Q: What are the two sequences?

A: The target is antibiotic biosynthesis monooxygenase from Mycoplasma anserisalpingitidis, possibly just one domain of it: MELTFIIHYTGKNGDALKFAKEMTESGIVGRIRSKEGNLQYQYYESYDDKETIILIDRWKNQEALDLHHDSTELEEILKLRKKYNLSLKADKYIPDNQTITTKDQKFINV

The starting design is a 91-residue minibinder: SEQRERIERTIERLEELLERRAARRAAAGEPPPSHLSVEVDADGVPDDSEDERAFAISILYMRGEARSDPDLAERILRRMLERLERDEAER

Computed backbone of the complex, before any changes:
């Protein structure tokens, strides 16, 4: 079963954005995206809170996620998070396997 | 190291207890949660969730912290374990 995390990183003085830039420019993000089982690893700016950067972090299964969490990339992430003094909120979701309703079917291009 | 071994044993025990509780909930027909949430402060400390099902997320973050701040990780993980063991004893 795939795993989806939506993570809100919040800091001060633009530090969450600086964190996301360093994650990207240092090559950490590219290495994570290249891992077997990474489906998405993507940062977004929060329109409603300029101090918050949102990460969508998706993995094909628990095994792929566990391997990532044993990696040197995880250590690099934790160092940068502490460097920028960020707090976070992690929201875990599982896929909805229910049949799409007839109201919704009109808007889905399948 | 001895501390690293203690942390791993604490995690194994936590996961064992959580798995047993999940099995009991499944046997009682309780659906698994579709959403779980944890907040982690800037020091790396996860919030005190009243929902033990969120402990899996907290353990995930504490596995990462054990590499950079093992004293913090051990303290938080032991606190979680003590809470679960107390709840089992009160049954």
């Amino acid at each position: 079963m795939e795993l989806t995390f939506i993570i809100h990183y919040t800091g001060k003085n633009g530090d969450a954005l600086k964190f996301a830039k360093e994650m990207t420019e240092s090559g950490i993000v590219g290495r994570i995206r290249s891992k077997e089982g990474n489906l998405q690893y993507q940062y977004y700016e929060s329109y409603d809170d300029k101090e918050t950067i949102i990460l969508i972090d998706r993995w094909k299964n628990q095994e792929a996620l566990d391997l990532h969490h044993d990696s040197t990339e995880l250590e690099e992430i934790l160092k940068l998070r502490k460097k920028y003094n960020l707090s976070l909120k992690a929201d875990k979701y599982i896929p909805d396997n229910q049949t799409i309703t007839t109201k919704d079917q009109k808007f889905i291009n399948v | 190291s001895e501390q690293r071994e203690r942390i791993e044993r604490t995690i194994e025990r936590l996961e064992e207890l959580l798995e047993r509780r999940a099995a009991r909930r499944a046997a009682a027909g309780e659906p698994p949660p579709s959403h779980l949430s944890v907040e982690v402060d800037a020091d790396g400390v996860p919030d005190d969730s009243e929902d033990e099902r969120a402990f899996a997320i907290s353990i995930l973050y504490m596995r990462g912290e054990a590499r950079s701040d093992p004293d913090l990780a051990e303290r938080i993980l032991r606190r979680m374990l003590e809470r679960l063991e107390r709840d089992e004893a009160e049954r």

Q: Where do they meet?

A: The binder's strand and the residue before it, positions 34 to 40, pair with the target's backbone from Leu88 to Ile94. The binder's second helix lies against the target's helical residues His69, Glu75, Arg81 and Lys82. All structures and outcomes here are computed predictions, not assay results. Each round mutates the baseline, the best binder so far.

Q: The first round is Ser34Trp/Glu39Tyr. Ser34 makes a backbone hydrogen bond with the target's Ile94, and Glu39 rests against its Lys89. Is this harmful or helpful to the complex?

A: Harmful, by prediction, so the baseline stays. Trp34 keeps the bond and reaches the target's Tyr93, as does a new hydrogen bond from the binder's His35. Tyr39 moves to the target's Ser87 and Leu88. Losing an acid beside Lys89 may outweigh these gains.

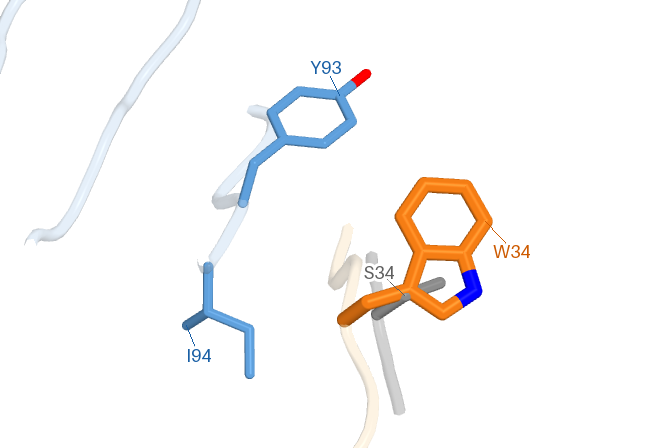
Ser34Trp beside the target's Tyr93 and Ile94, with the old side chain gray, the new one orange and target residues blue. Each close-up shows one of several predicted models, with close polar atoms joined by dashes; the text goes by what most predictions agree on, which may be fewer bonds.

Q: Next is Val38Ala/Ala42Glu/Glu65Gly. Val38 pairs with the target's Ala90, Ala42 touches its Asn85, and Glu65 forms salt bridges with its Arg81 and Lys82. Does predicted binding rise?

A: No, it falls steeply, and no reliable complex emerges. Alanine favors strands less than valine, and glycine loosens helices, so both binding elements may suffer.

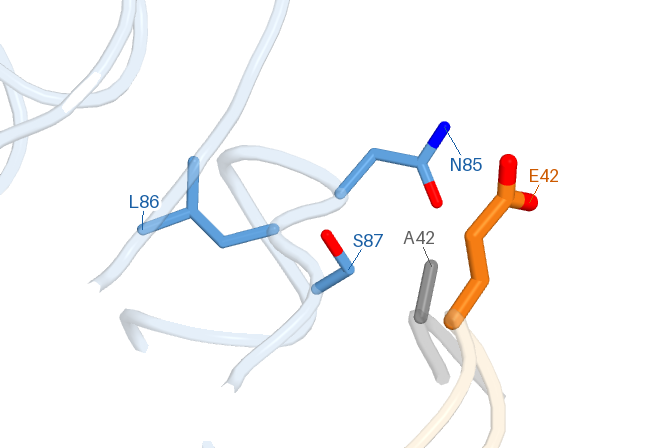
Ala42Glu with the target's Asn85, Leu86 and Ser87.

Q: In Pro33Met/Leu36Trp/Gly44Phe, Leu36 pairs with the target's Lys92, while Pro33 and Gly44 only graze its Ile94 and Arg81, respectively. Good or bad for binding?

A: Very bad, as predicted, with the binder's placement uncertain. The larger side chains may crowd the strand and its flanking loops.

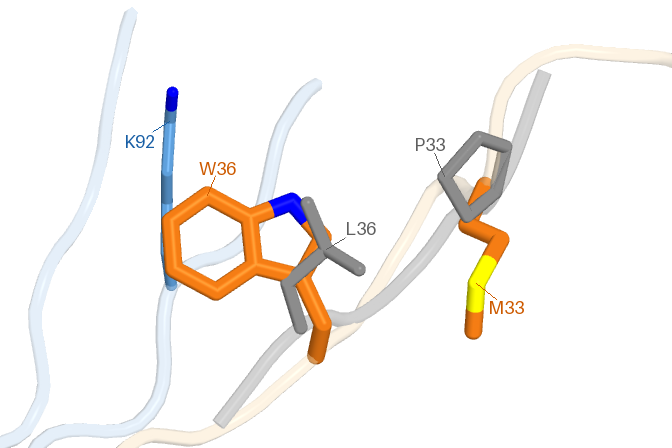
Leu36Trp and Pro33Met with the target's Lys92.

Q: Glu39 contacts the target's Lys89, and Asp69 brushes its Lys82. Does Glu39Trp/Asp69Glu compromise recognition?

A: Yes, predicted recognition is badly compromised, leaving no dependable arrangement. Asp69Glu conserves charge, so suspicion falls on again trading Glu39 for an aromatic ring, though that is not isolated.

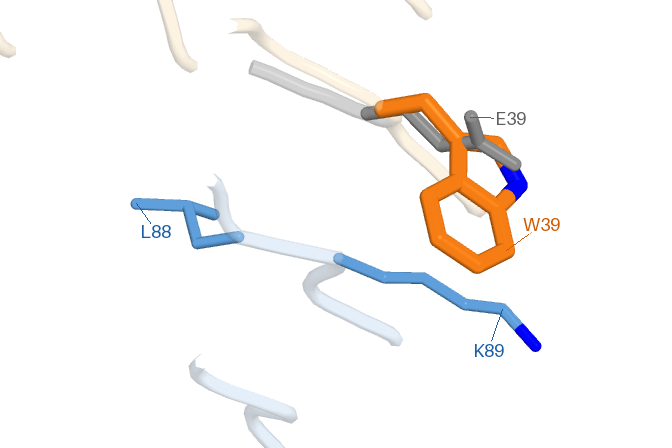
Glu39Trp with the target's Leu88 and Lys89.

Q: Leu36 bonds backbone to backbone with the target's Lys92, and Asp41 has a backbone hydrogen bond to its Arg81. Is Leu36Asp/Asp41Ile harmful or helpful?

A: Very harmful in the prediction, which cannot place the binder with confidence. Aspartate is a poor strand former, and isoleucine removes a negative charge near the target's Arg81; either could matter.

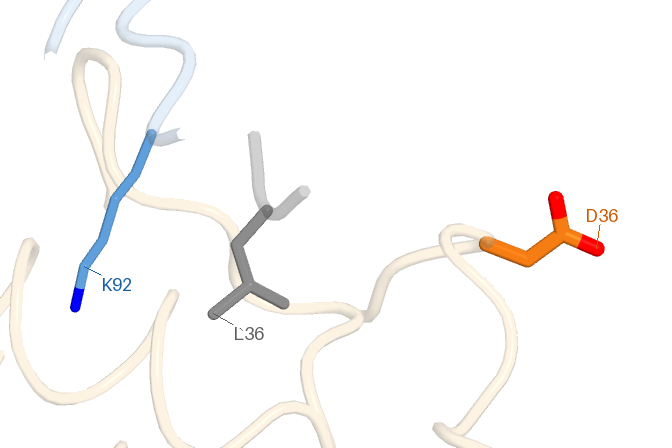
Leu36Asp with the target's Lys92, the variant overlaid on the earlier design's pose.

Q: Asp41Asn/Tyr61Arg/Arg67Glu changes that aspartate too. Tyr61 lies against the target's Leu88 and Ala90, and Arg67 forms a salt bridge with its Glu75. Does predicted binding rise?

A: No, it drops sharply, with no trustworthy pose. Arg61 would probably bring charge onto a hydrophobic patch, and Glu67 would face another acid.

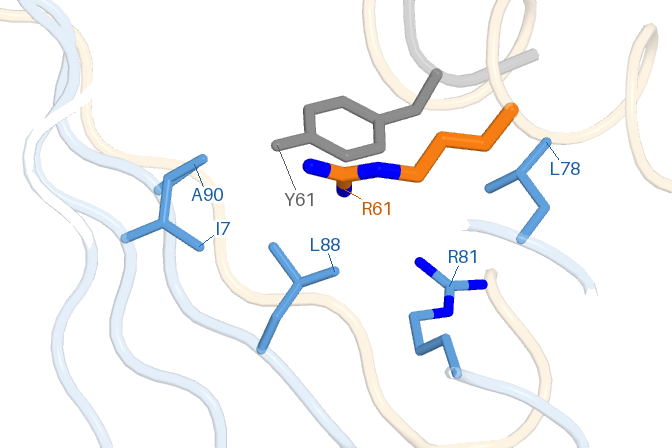
Tyr61Arg among the target's Ile7, Leu78, Arg81, Leu88 and Ala90.

Q: Leu36Thr/Tyr61Phe alters the residue paired with the target's Lys92 and the ring against its Leu88 and Ala90. Good or bad for binding?

A: Bad, the prediction says. Those contacts all survive, and the binder's Asp69 gains a salt bridge with the target's Lys82, so the contacts do not explain the decline.

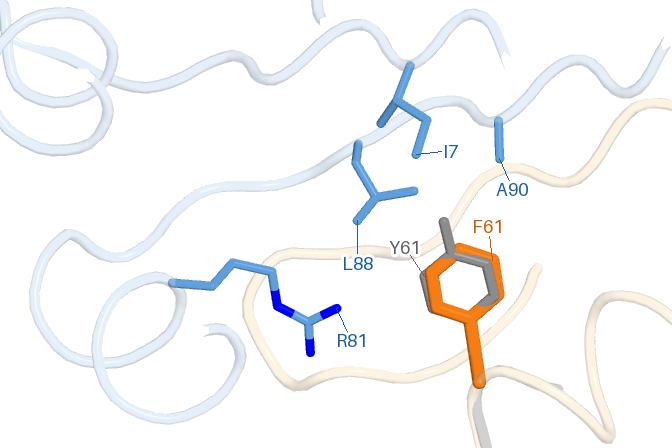
Tyr61Phe with the target's Ile7, Arg81, Leu88 and Ala90.

Q: Gly44 skims the target's Arg81, and Ile57 leans on its Lys92. Does Gly44Lys/Ile57Val compromise recognition?

A: Yes, severely, in a prediction that yields no convincing complex. Lysine may be repelled by Arg81 or strain the binder's loop, while the shorter valine may leave a gap.

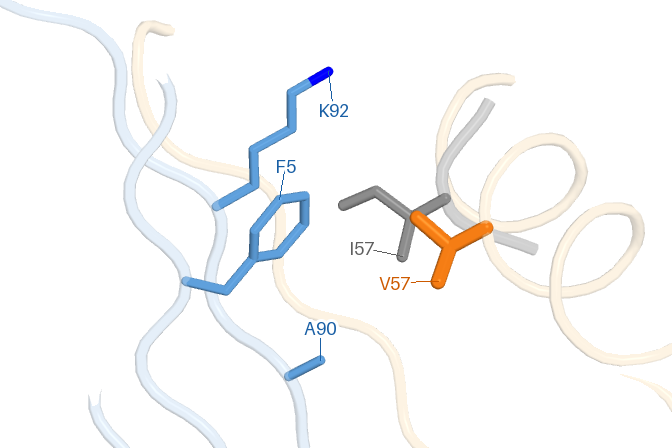
Ile57Val with the target's Phe5, Ala90 and Lys92.

Q: Asp43 lightly touches the target's Lys82, and Arg67 pairs with its Glu75. Is Asp43Ala/Arg67His harmful or helpful?

A: It is predicted to be very harmful, and the binding mode is unresolved. Both mutations remove a charge opposite to the target's nearby one; histidine, short and mostly neutral, is probably a poor substitute for arginine.

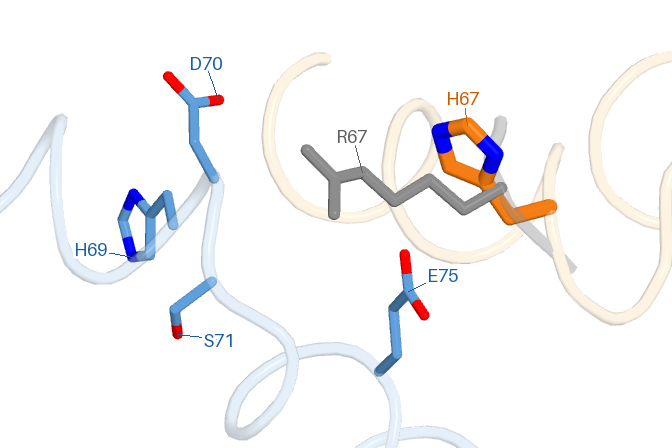
Arg67His with the target's His69, Asp70, Ser71 and Glu75.

Q: In Leu36Asn/Ala42Gln/Leu60Tyr, the old residues meet the target's Lys92, Asn85 and His69, respectively. Does predicted binding rise?

A: No, it falls a long way, without a credible pose. Asparagine may weaken the strand, and the larger residues at 42 and 60 may not fit.

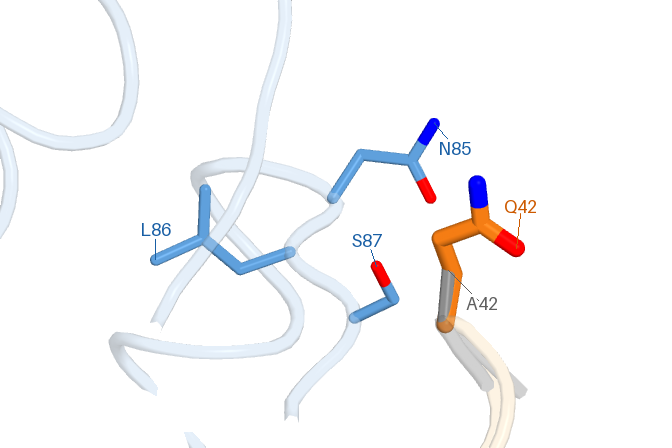
Ala42Gln with the target's Asn85, Leu86 and Ser87.

Q: His35 hydrogen-bonds to the target's Asp91 and touches its Tyr93, Arg67 bridges to its Glu75, and Asp69 grazes its Lys82. Good or bad for binding: His35Asn/Arg67Gln/Asp69Gly?

A: Very bad, by prediction, with no settled position for the binder. Every replacement of Arg67 has sacrificed its charge and fared poorly, which suggests the salt bridge matters, although other mutations always came along.

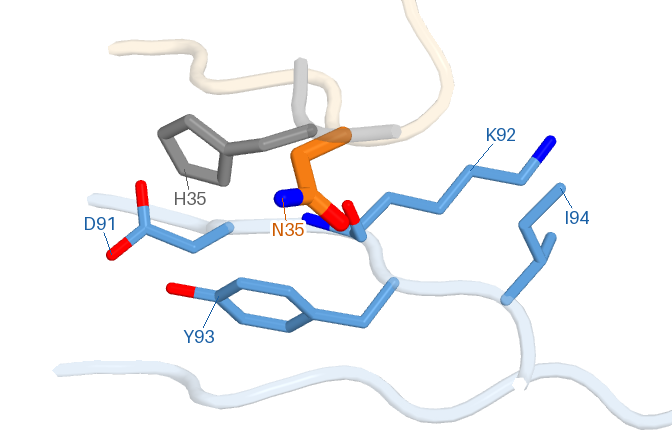
His35Asn with the target's Asp91, Lys92, Tyr93 and Ile94.

Q: Val40 meets the target's Leu88 through backbone and side chain, and Glu65 bridges to its Arg81 and Lys82. Does Val40Ile/Glu65Leu compromise recognition?

A: No, predicted recognition improves greatly, and this becomes the baseline. Ile40 keeps valine's contacts, while Leu65 has no stable partner on the target. The binder's Pro32 now touches the target's Ile94, Ala42 makes a backbone hydrogen bond to its Arg81, and Tyr61 shifts from its Ala90 to its Leu78. Arg67 fits less closely against the target's Glu75 but keeps the salt bridge.

Isoleucine may fill the space beside Leu88 better, and leucine, unlike the earlier glycine, favors a helix. Neither can be credited alone.

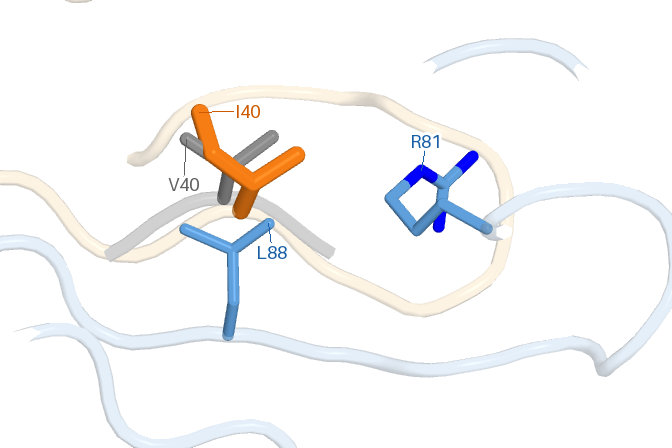
Val40Ile with the target's Arg81 and Leu88.

Q: Now Ser34Arg/Gly64Pro/Ser68Val. Ser34 pairs with the target's Ile94, Gly64 just reaches its Leu78, and Ser68 touches its Lys82. Harmful or helpful?

A: Helpful, as predicted, and all three are carried forward. Arg34 keeps the backbone bond, lies along the target's Ile94 and forms a salt bridge with its Asp96, which the earlier tryptophan could not do. Pro64 covers the target's Leu74 and Leu78, and Val68 meets its Glu75 and Lys79.

The binder's Asp43 gains a salt bridge with the target's Lys82, and Leu60 reaches the target's Phe5 and Leu65, while the contacts just gained by Pro32, Ala42 and Tyr61 fade. Better charge pairing and hydrophobic coverage probably both contribute.

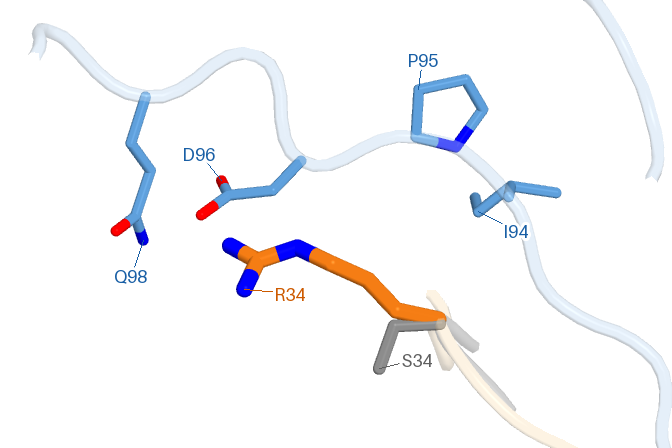
Ser34Arg with the target's Ile94, Pro95, Asp96 and Gln98.

Q: Glu39 rests against the target's Lys89, and Ile40 against its Leu88. Does predicted binding rise after Glu39Gln/Ile40Asn?

A: No, it falls heavily. Gln39 still touches Lys89, but Asn40 keeps only the backbone bond. The binder's Leu60 loses the target's Phe5 and Leu65, and Asp69 replaces Asp43 as partner to the target's Lys82. Position 40 likely needs a hydrophobic side chain, though the lost charge at 39 may also count.

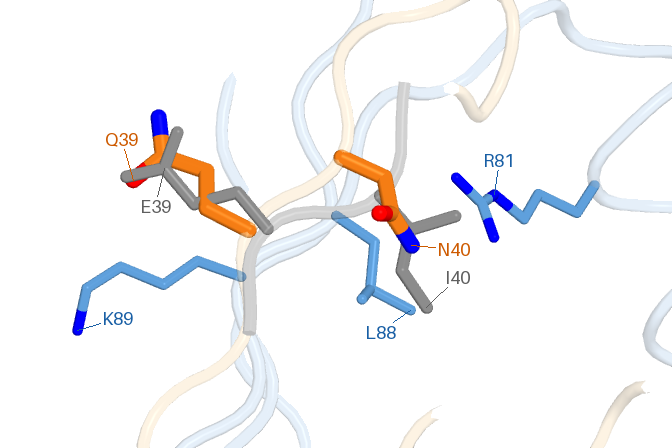
Ile40Asn and Glu39Gln with the target's Arg81, Leu88 and Lys89.

Q: Val38 pairs with the target's Ala90, Leu60 contacts its Phe5, Leu65 and His69, and Tyr61 now only grazes its His69 and Leu78. Good or bad for binding: Val38Ile/Leu60Ala/Tyr61Ser?

A: Very bad, in the prediction. Ile38 preserves the pairing and Ser61 touches the target's Leu78, but Ala60 makes no lasting contact. Shrinking two neighboring side chains probably hollows out the helix's binding face.

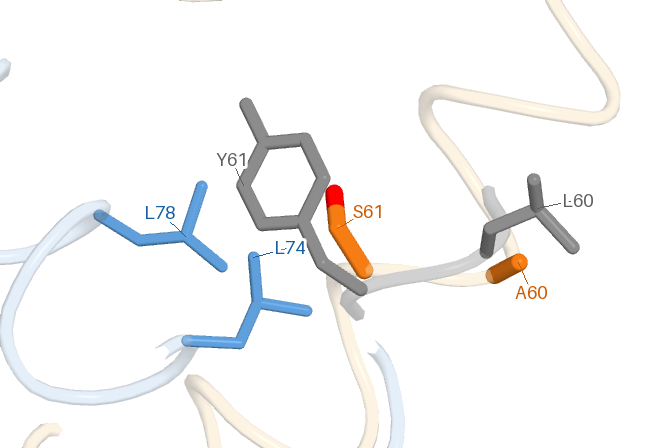
Leu60Ala and Tyr61Ser with the target's Leu74 and Leu78, the old binder overlaid on the new pose.

Q: Tyr61 brushes the target's His69 and Leu78, and Pro64 covers its Leu74 and Leu78. Does Tyr61Phe/Pro64Gly compromise recognition?

A: Yes, predicted recognition is strongly compromised. Phe61 reaches the target's Leu88 and Ala90, but Gly64 hardly meets the leucines proline covered. The binder's Asp43, Leu65 and Val68 lose the target's Lys82, Leu78 and Lys79, respectively. Proline's ring may anchor this region, although Phe61 also featured in an earlier decline.

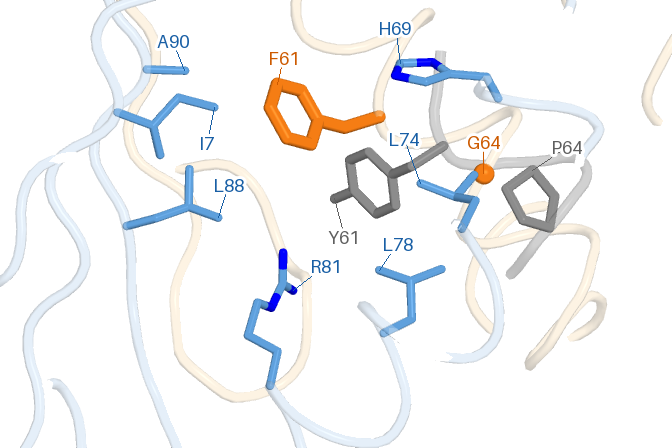
Tyr61Phe and Pro64Gly with the target's Ile7, His69, Leu74, Leu78, Arg81, Leu88 and Ala90.

Q: Leu36 pairs with the target's Lys92, and Leu60 sits against its Phe5, Leu65 and His69. Is Leu36Arg/Leu60Ser harmful or helpful?

A: Very harmful, by prediction. Arg36 retains the backbone bond, but Ser60 merely skims the target's His69, and Arg34 loses its side-chain contacts with the target's Ile94 and Asp96. Serine is probably too small and polar here, and Leu36 may help support the binder's own strand.

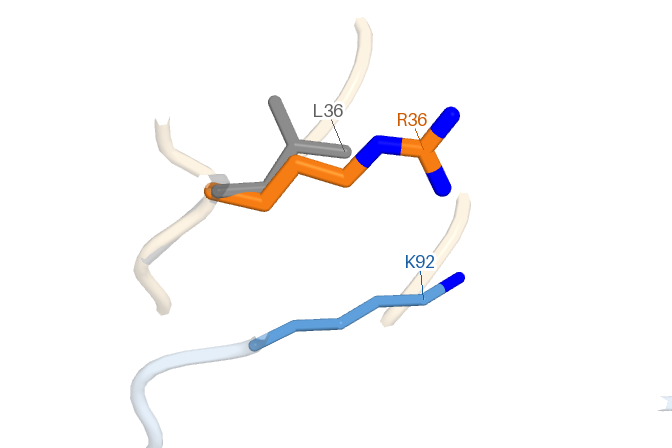
Leu36Arg with the target's Lys92.

Q: Which design is best overall?

A: The one carrying Ser34Arg/Val40Ile/Gly64Pro/Glu65Leu/Ser68Val. It is predicted to bind far better than the start, with a confidently modelled interface: SEQRERIERTIERLEELLERRAARRAAAGEPPPRHLSVEIDADGVPDDSEDERAFAISILYMRPLARVDPDLAERILRRMLERLERDEAER

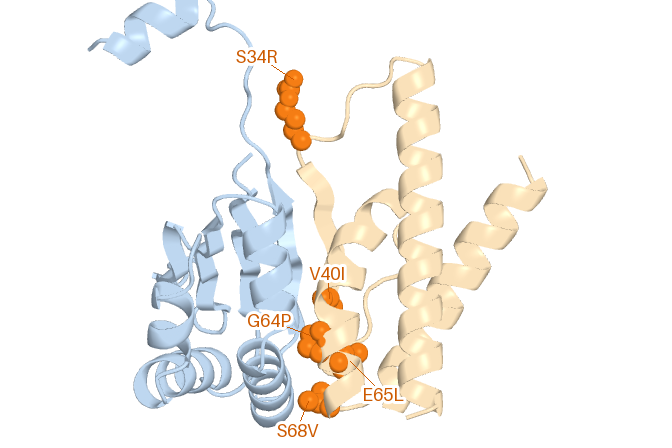
The final complex, target pale blue and binder pale orange, with side chains that differ from the start as orange spheres.

Q: What does this target want from a binder?

A: The predictions favor backbone pairing from binder positions 34, 36, 38 and 40 to the target's Ile94, Lys92, Ala90 and Leu88, with a branched hydrophobic residue at 40. His35 and Ser37 supply hydrogen bonds to the target's Asp91.

On the helix, they favor nonpolar side chains: Ile57 against the target's Lys92, Leu60 against its Phe5, Leu65 and His69, Pro64 and the binder's Leu65 over its Leu78, and Val68 by its Glu75 and Lys79. Complementary charges surround these, with Arg34, Arg67 and Asp43 meeting the target's Asp96, Glu75 and Lys82, and Glu39 beside its Lys89.

They disfavor replacing Leu36, Leu60 or Tyr61, removing the charge of Glu39 or Arg67, putting a polar residue at 40, and enlarging Ala42 or Gly44. Since mutations always came in groups, each single-position preference remains an inference.